# A helical minibinder against integration host factor subunit beta

A phenylalanine sits in a short loop between two helices of integration host factor subunit beta from Candidatus Hydrogenedentes. Beyond it runs a helical face of valines, threonines and aspartates, which a 71-residue minibinder was modelled to cover. None of these binders was made or assayed, so every structure and binding effect here is a prediction.

Target: MTKRDLVIKVAERLGFTQNMVGDVVQATLDTVTDCLAKGHRLEIRNFGVFEVKKRDARIGRNPRTGQEVAIGEKRVATFKPGKALKEYVEGAGPRPTFDDQQTES

Starting binder: SPESEEANKQFVMLALIFYGIFFSFLEVAKDFLRRVKRIARRYGLEEAAEIIQAMIDEVEEMMEEEEEEEQ

Structure prediction before any mutation:
């Protein structure tokens, strides 16, 4: 499944044009990208956490040539799936939703 | 026009669906709203852009309140 396939599915499900959905999806991805580039953590309830982890500088090896290369200190974007997402994927839980716990009155 | 009103309403609804992803981090939510405001203007959806600007103003007000509480 590509980004284009995702846009088509969302547009069809929600009844919007593919162009509008595509532009808004891109804006969403750009927002996440810039958030992570600034080193910020982004948590999406019931979905998971996007964050940046720091890896120490080290000596690596080119797998094609065997030559040693210096690998500088690196920031790595990561995604940690939330519990609800993992359970749904495993077939062990309900589809994740946003829970609005309004009081009944 | 009825067609223009519907397009404006549809764009705002679409933006709000994705805006909810970022609501827990106001600075990120504001950045998203600014991006979708520009998209609305490219489509000529001026009423949608105005509604989104009002949402940006509200987020900025909430950010000011958070800064005051941190003092």
């Amino acid at each position: 499944m590509t980004k284009r396939d995702l846009v088509i599915k969302v547009a069809e499900r929600l009844g919007f044009t593919q162009n509008m959905v595509g532009d808004v999806v891109q804006a969403t991805l750009d927002t996440v990208t810039d958030c992570l580039a600034k080193g910020h953590r982004l948590e999406i309830r019931n979905f998971g956490v996007f964050e940046v982890k720091k890896r120490d500088a080290r000596i690596g090896r080119n797998p094609r040539t065997g030559q040693e290369v210096a690998i500088g200190e690196k920031r790595v974007a990561t995604f940690k799936p939330g519990k609800a997402l993992k359970e749904y994927v495993e077939g062990a839980g309900p589809r994740p939703t946003f829970d609005d716990q309004q009081t009944e009155s | 026009s009825p067609e223009s009103e519907e397009a404006n309403k549809q764009f705002v609804m679409l933006a709000l669906i994705f805006y909810g992803i970022f609501f827990s981090f106001l600075e990120v939510a504001k950045d998203f709203l600014r991006r979708v405001k520009r998209i609305a203007r490219r489509y000529g959806l001026e009423e949608a852009a105005e509604i989104i600007q009002a949402m940006i103003d509200e987020v900025e007000e909430m950010m000011e309140e958070e800064e005051e509480e941190e003092q």

The binder met the target with two helices and their connecting loop. In each round, a script mutated the parent sequence, meaning the best binder so far, and the variant was compared with that parent.

## The first helix and its neighbors

Round 1 introduced Phe18Tyr + Leu45Ile, and computed binding went down sharply. The binder's Phe18 had rested on the target's Val24, Val25 and Thr28, while its Leu45 only grazed the target's Met20. The variant could not be placed reliably. A hydroxyl may be costly on that largely nonpolar patch, but the two mutations could not be judged separately.

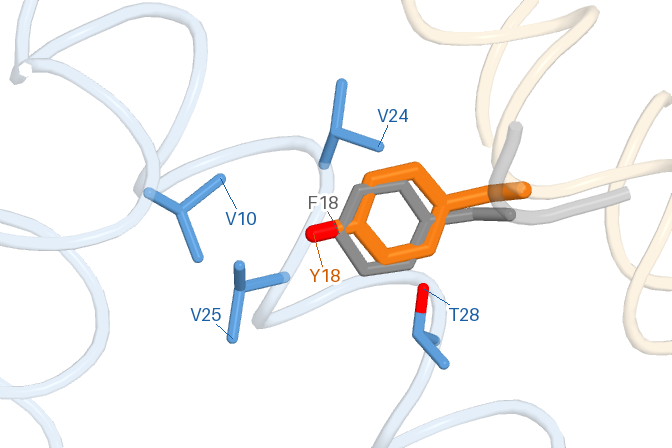
Phe18Tyr near the target's Val10, Val24, Val25 and Thr28, with the old side chain gray, the new one orange and target residues blue. Each close-up shows one of several predicted models, with close polar atoms joined by dashes; a bond that most other predictions lack is treated as absent in the text.

With Ile21Leu + Phe22Tyr in round 2, computed binding went far down. The binder's Ile21 had lain against the target's Ile44, and its Phe22 against the target's Thr28, Thr31, Val32 and Leu42. No dependable complex emerged. Both mutations were chemically modest, which suggests that at least one position was sensitive to shape or polarity.

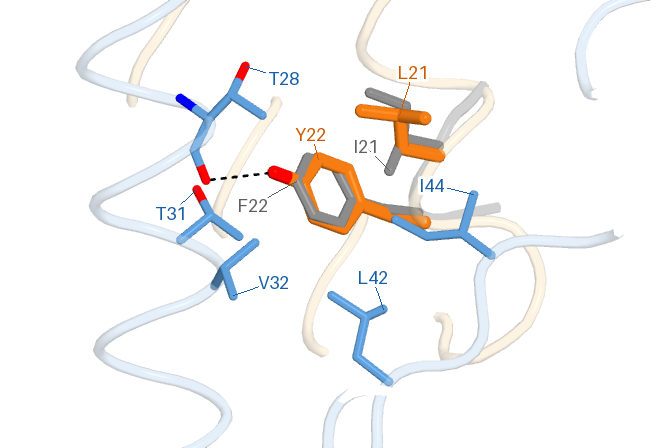
Ile21Leu + Phe22Tyr beside the target's Thr28, Thr31, Val32, Leu42 and Ile44.

Round 3 paired Ile21Glu + Phe32Met, and computed binding went down steeply. The first mutation put a charge where the binder had met the target's nonpolar Ile44. The second removed a second-helix ring from the target's Ala27, Thr28 and Thr31. Either could explain why the binder's placement became uncertain.

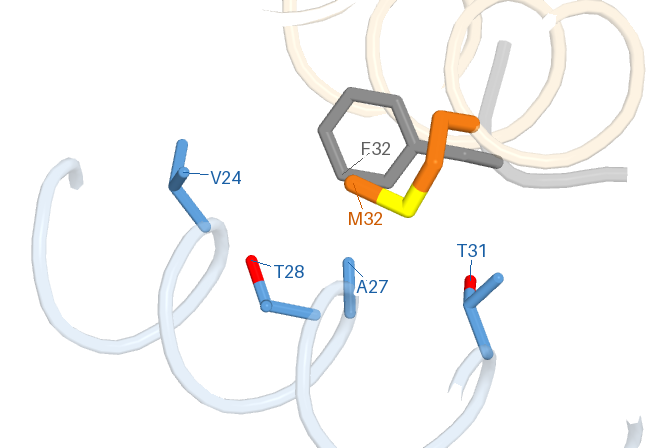
Phe32Met with the target's Val24, Ala27, Thr28 and Thr31.

## The second helix

Arg35Leu + Ile39His, in round 4, sent computed binding far down. The binder's Arg35 had formed salt bridges with the target's Asp30 and Asp34, hydrogen-bonded to its Thr31 and leaned on its Ala27. The binder's Ile39 had touched the target's Asp23. No trustworthy arrangement was found. Leucine cannot supply arginine's polar bonds, though the histidine may also have contributed.

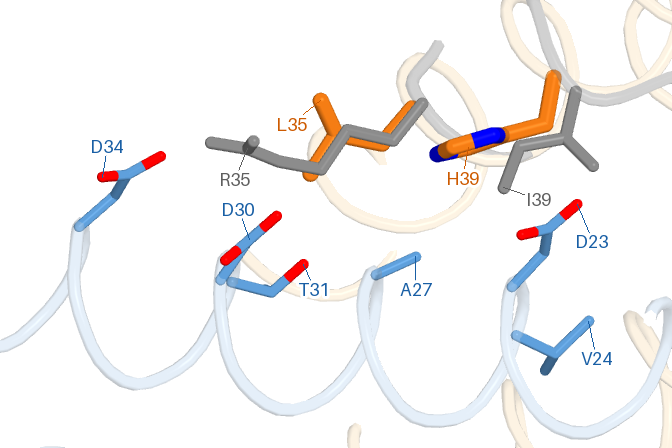
Arg35Leu + Ile39His facing the target's Asp23, Ala27, Asp30, Thr31 and Asp34.

Round 5 made the single mutation Val28Ala, and computed binding went up. The binder's valine had pressed on the target's Cys35, whereas alanine only brushed the target's Thr31. The binder's Phe25 now reached that cysteine, and its Glu27 gained a salt bridge with the target's Lys38. The smaller side chain may have let its neighbors settle more favorably. This variant became the parent sequence.

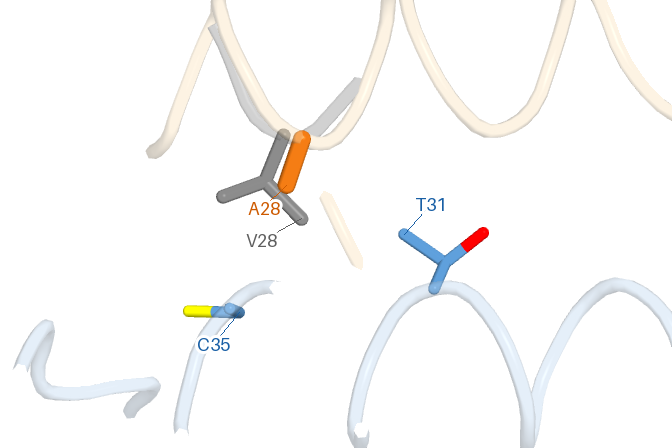
Val28Ala near the target's Thr31 and Cys35.

After Arg35Ile + Val36Gly in round 6, computed binding went down by a wide margin. Isoleucine kept contact with the target's Ala27 but lost the salt bridges and hydrogen bond. Glycine, which also tends to destabilize helices, gave up the valine's contact with the target's Val24. As in round 4, the result was consistent with a need for the arginine without isolating it.

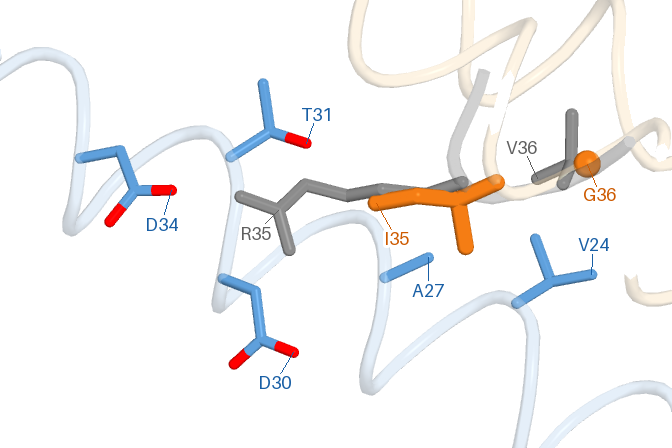
Arg35Ile + Val36Gly opposite the target's Val24, Ala27, Asp30, Thr31 and Asp34.

## The central hydrophobic face

Round 7 tested Phe18Ile alone, and computed binding went down sharply. Isoleucine still touched the target's Val24 and Thr28, but no longer its Val25. The binder's Arg35 also lost its hydrogen bond to the target's Thr31, and the binder's Val36 left the target's Val24. Hydrophobicity alone was apparently insufficient, and the ring's reach may have helped seat both helices.

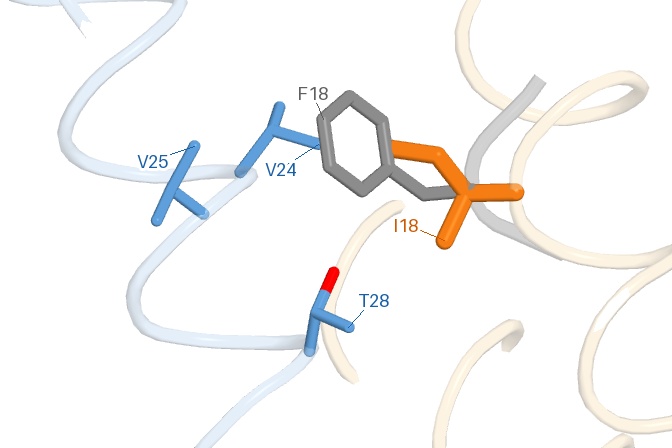
Phe18Ile against the target's Val24, Val25 and Thr28.

In round 8, Phe18Arg + Ala28Leu drove computed binding far down. Arginine brought a charge to the target's Val24 and Val25, while leucine added bulk where alanine had just skimmed the target's Thr31. The complex could not be modelled with confidence, and either mutation might have been responsible.

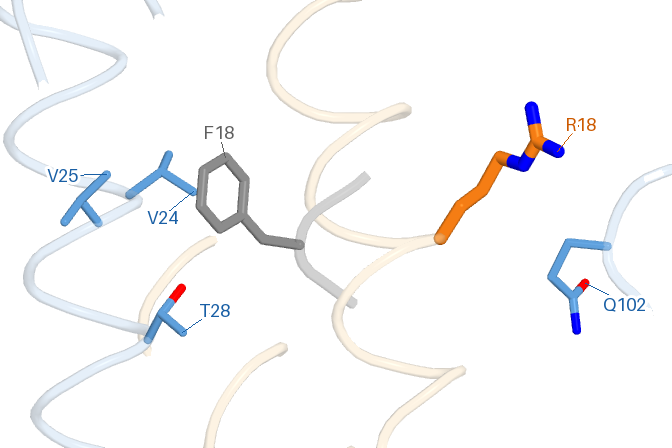
Phe18Arg, with the variant laid onto the parent's pose, near the target's Val24, Val25, Thr28 and Gln102.

Phe32Leu followed in round 9, and computed binding went down heavily. In this parent, the ring had spanned the target's Val24, Ala27, Thr28 and Thr31. Leucine reached only Ala27 and Thr28. This stretch of small target side chains seemed to need a broad, flat partner.

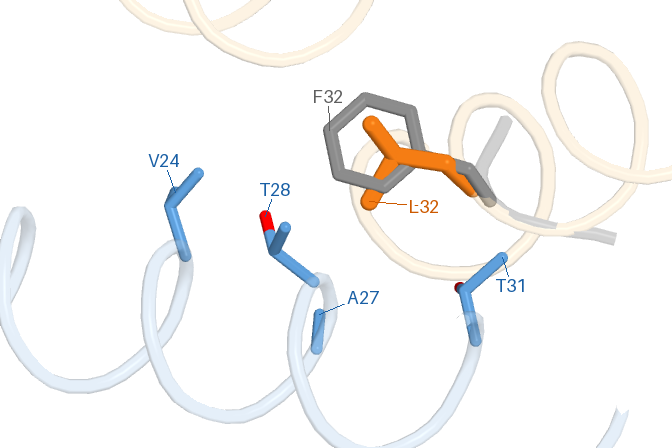
Phe32Leu over the target's Val24, Ala27, Thr28 and Thr31.

For Phe22His in round 10, computed binding went down, though less severely. Histidine stayed on the target's Thr28 and Thr31 but lost its Val32 and Leu42. The binder's Ile21 gained contact with the target's Thr28. A smaller, more polar ring probably served the hydrophobic end of this patch poorly.

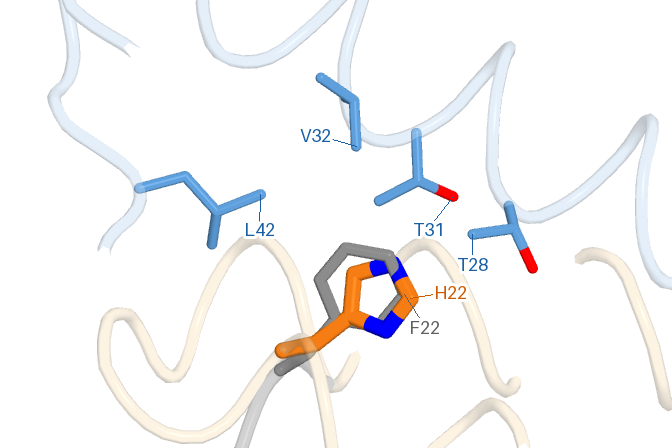
Phe22His beside the target's Thr28, Thr31, Val32 and Leu42.

Round 11 combined Leu14Lys + Asp31Glu, and computed binding went down drastically. The binder's Leu14 had nestled among the target's Phe16, Met20, Val21 and Val24, while its Asp31 lay near the like-charged target Asp34. The variant had no reliable placement. Since glutamate preserved the charge, lysine in a hydrophobic cluster was the likelier cause, although it was not tested alone.

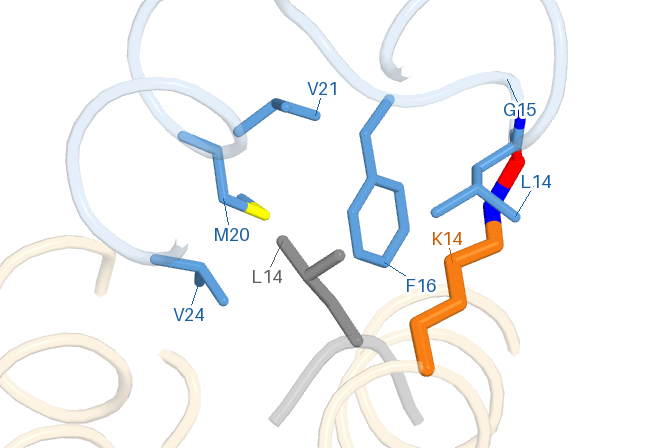
Leu14Lys among the target's Leu14, Phe16, Met20, Val21 and Val24.

## The connecting loop and flanking helices

With Gly20Arg + Phe25Ser in round 12, computed binding went up. Glycine had made no lasting contact, and arginine only grazed the target's Asp100. Serine gave up the ring's contacts with the target's Cys35 and His40 and lightly touched its Leu42. The binder's Glu27 gained a hydrogen bond to the target's His40, while the binder's Val36 left the target's Val24. These contacts did not clearly explain the gain. Both mutations entered the parent sequence.

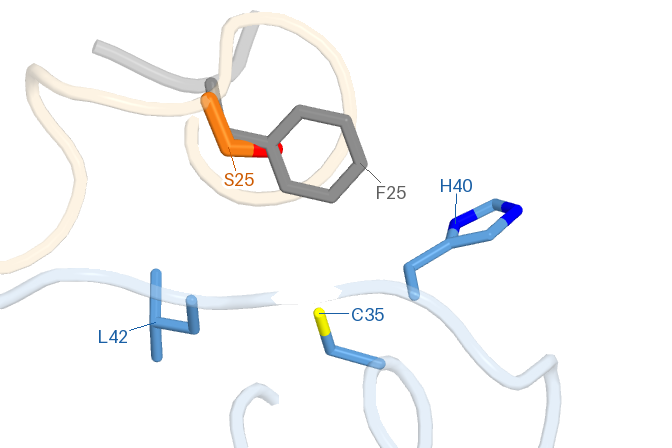
Phe25Ser near the target's Cys35, His40 and Leu42.

Arg20Lys + Arg42Phe, in round 13, left computed binding about level. Lysine lost the faint touch on the target's Asp100, and phenylalanine dropped a salt bridge to the target's Asp23, with neither finding a stable partner. The binder's Val36 returned to the target's Val24. The lost contacts were perhaps dispensable or offset, and the parent sequence was kept.

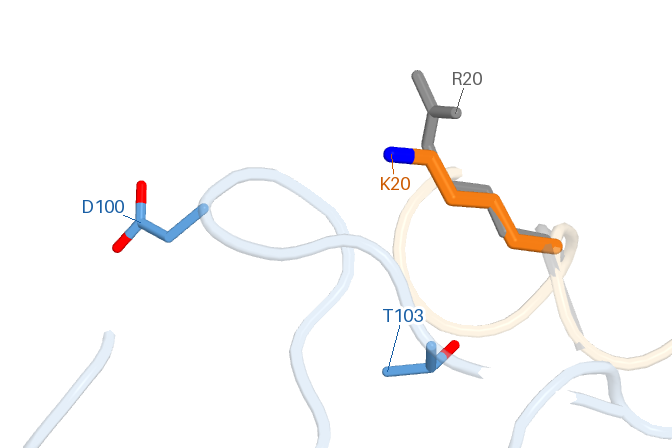
Arg20Lys near the target's Asp100 and Thr103.

Round 14 brought Ile17Tyr + Phe23Met, and computed binding hardly moved. Tyrosine retained isoleucine's contact with the target's Leu14 and added its Phe16. Methionine brushed the target's Gln101, where the old ring had no regular partner, and the binder's Val36 again met the target's Val24. The extra contacts brought no clear benefit, so the parent sequence stood.

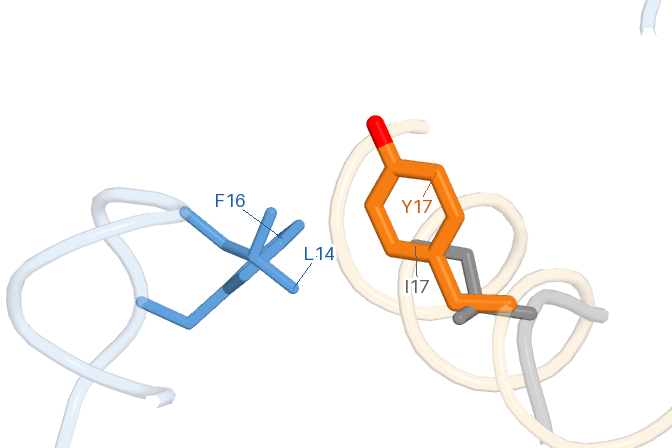
Ile17Tyr beside the target's Leu14 and Phe16.

In round 15, Phe22Asn + Phe32Gln pushed computed binding far down. Asparagine left the ring's patch and only skimmed the target's Glu43 and Ile44. Glutamine hydrogen-bonded to the target's Thr28 and Thr31 but lost its Val24 and Ala27. The binder's Phe23 moved onto the target's Thr31 and Leu42, while the binder's Phe11 and Glu27 lost their hold on the target's Met20 and His40, respectively. New hydrogen bonds apparently could not replace the aromatic packing.

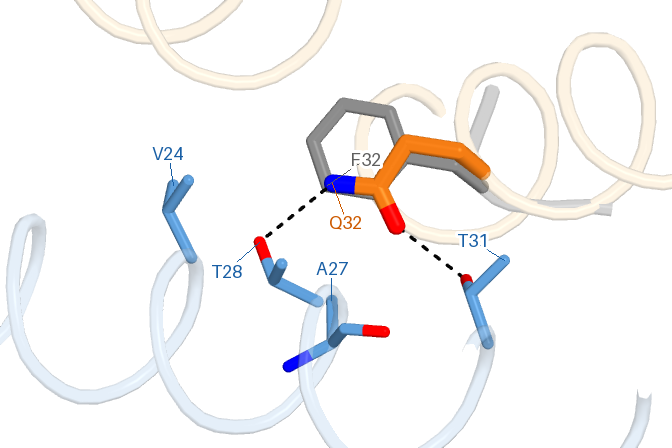
Phe32Gln against the target's Val24, Ala27, Thr28 and Thr31.

Phe11Met + Phe23Glu came in round 16, and computed binding went up. Methionine kept the ring's contact with the target's Met20 but not its Val24. Glutamate gave an unengaged loop position a salt bridge with the target's Arg45. The binder's Gln10 and Met13 gained contacts with the target's Met20 and Phe16, respectively. However, the binder's Arg20 now lay near the like-charged target Arg45, and the binder's Glu27 lost its bond to the target's His40. The new salt bridge plausibly helped, but neither mutation was isolated. Both were carried forward.

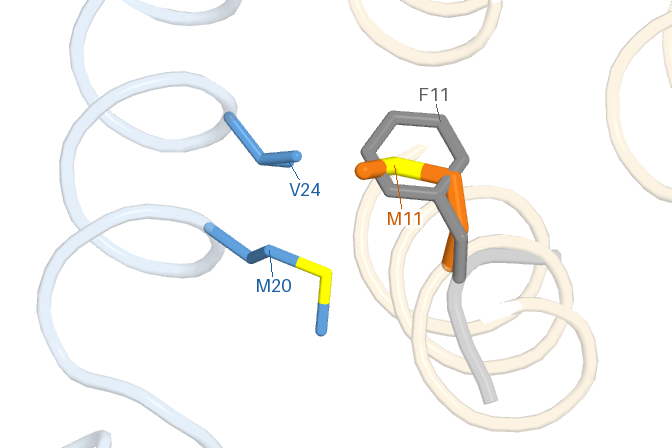
Phe11Met near the target's Met20 and Val24.

## The interface as a whole

The best design carried Phe11Met + Gly20Arg + Phe23Glu + Phe25Ser + Val28Ala. Its computed binding was far above that of the starting binder, and its interface was predicted with confidence.

Final binder: SPESEEANKQMVMLALIFYRIFESSLEAAKDFLRRVKRIARRYGLEEAAEIIQAMIDEVEEMMEEEEEEEQ

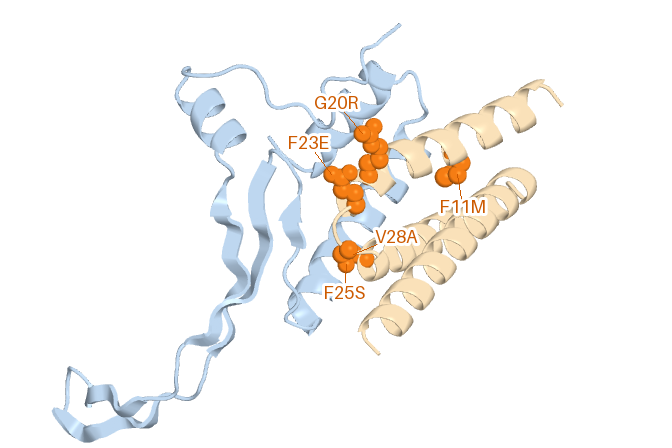
The final complex, with the target pale blue, the binder pale orange and side chains that differ from the start as orange spheres.

The predictions favored a hydrophobic center carried by three binder phenylalanines: Phe18 on the target's Val24 and Val25, Phe22 reaching its Val32 and Leu42, and Phe32 across its helix from Val24 to Thr31. Single mutations supported each ring. Paired mutations pointed less firmly to keeping the binder's Leu14 by the target's Phe16, its Ile21 on the target's Ile44, and its Arg35 between the target's Asp30 and Asp34.

At the rim, the predictions favored a small side chain at binder position 28 and accepted serine at 25 and methionine at 11. Complementary charges lined the final model, with the binder's Arg20, Glu23 and Glu27 pairing with the target's Asp99, Arg45 and Lys38, respectively. The changes they argued against were shrinking the central rings, putting polar or charged groups on the hydrophobic face, and exchanging the binder's Arg35 for a nonpolar residue.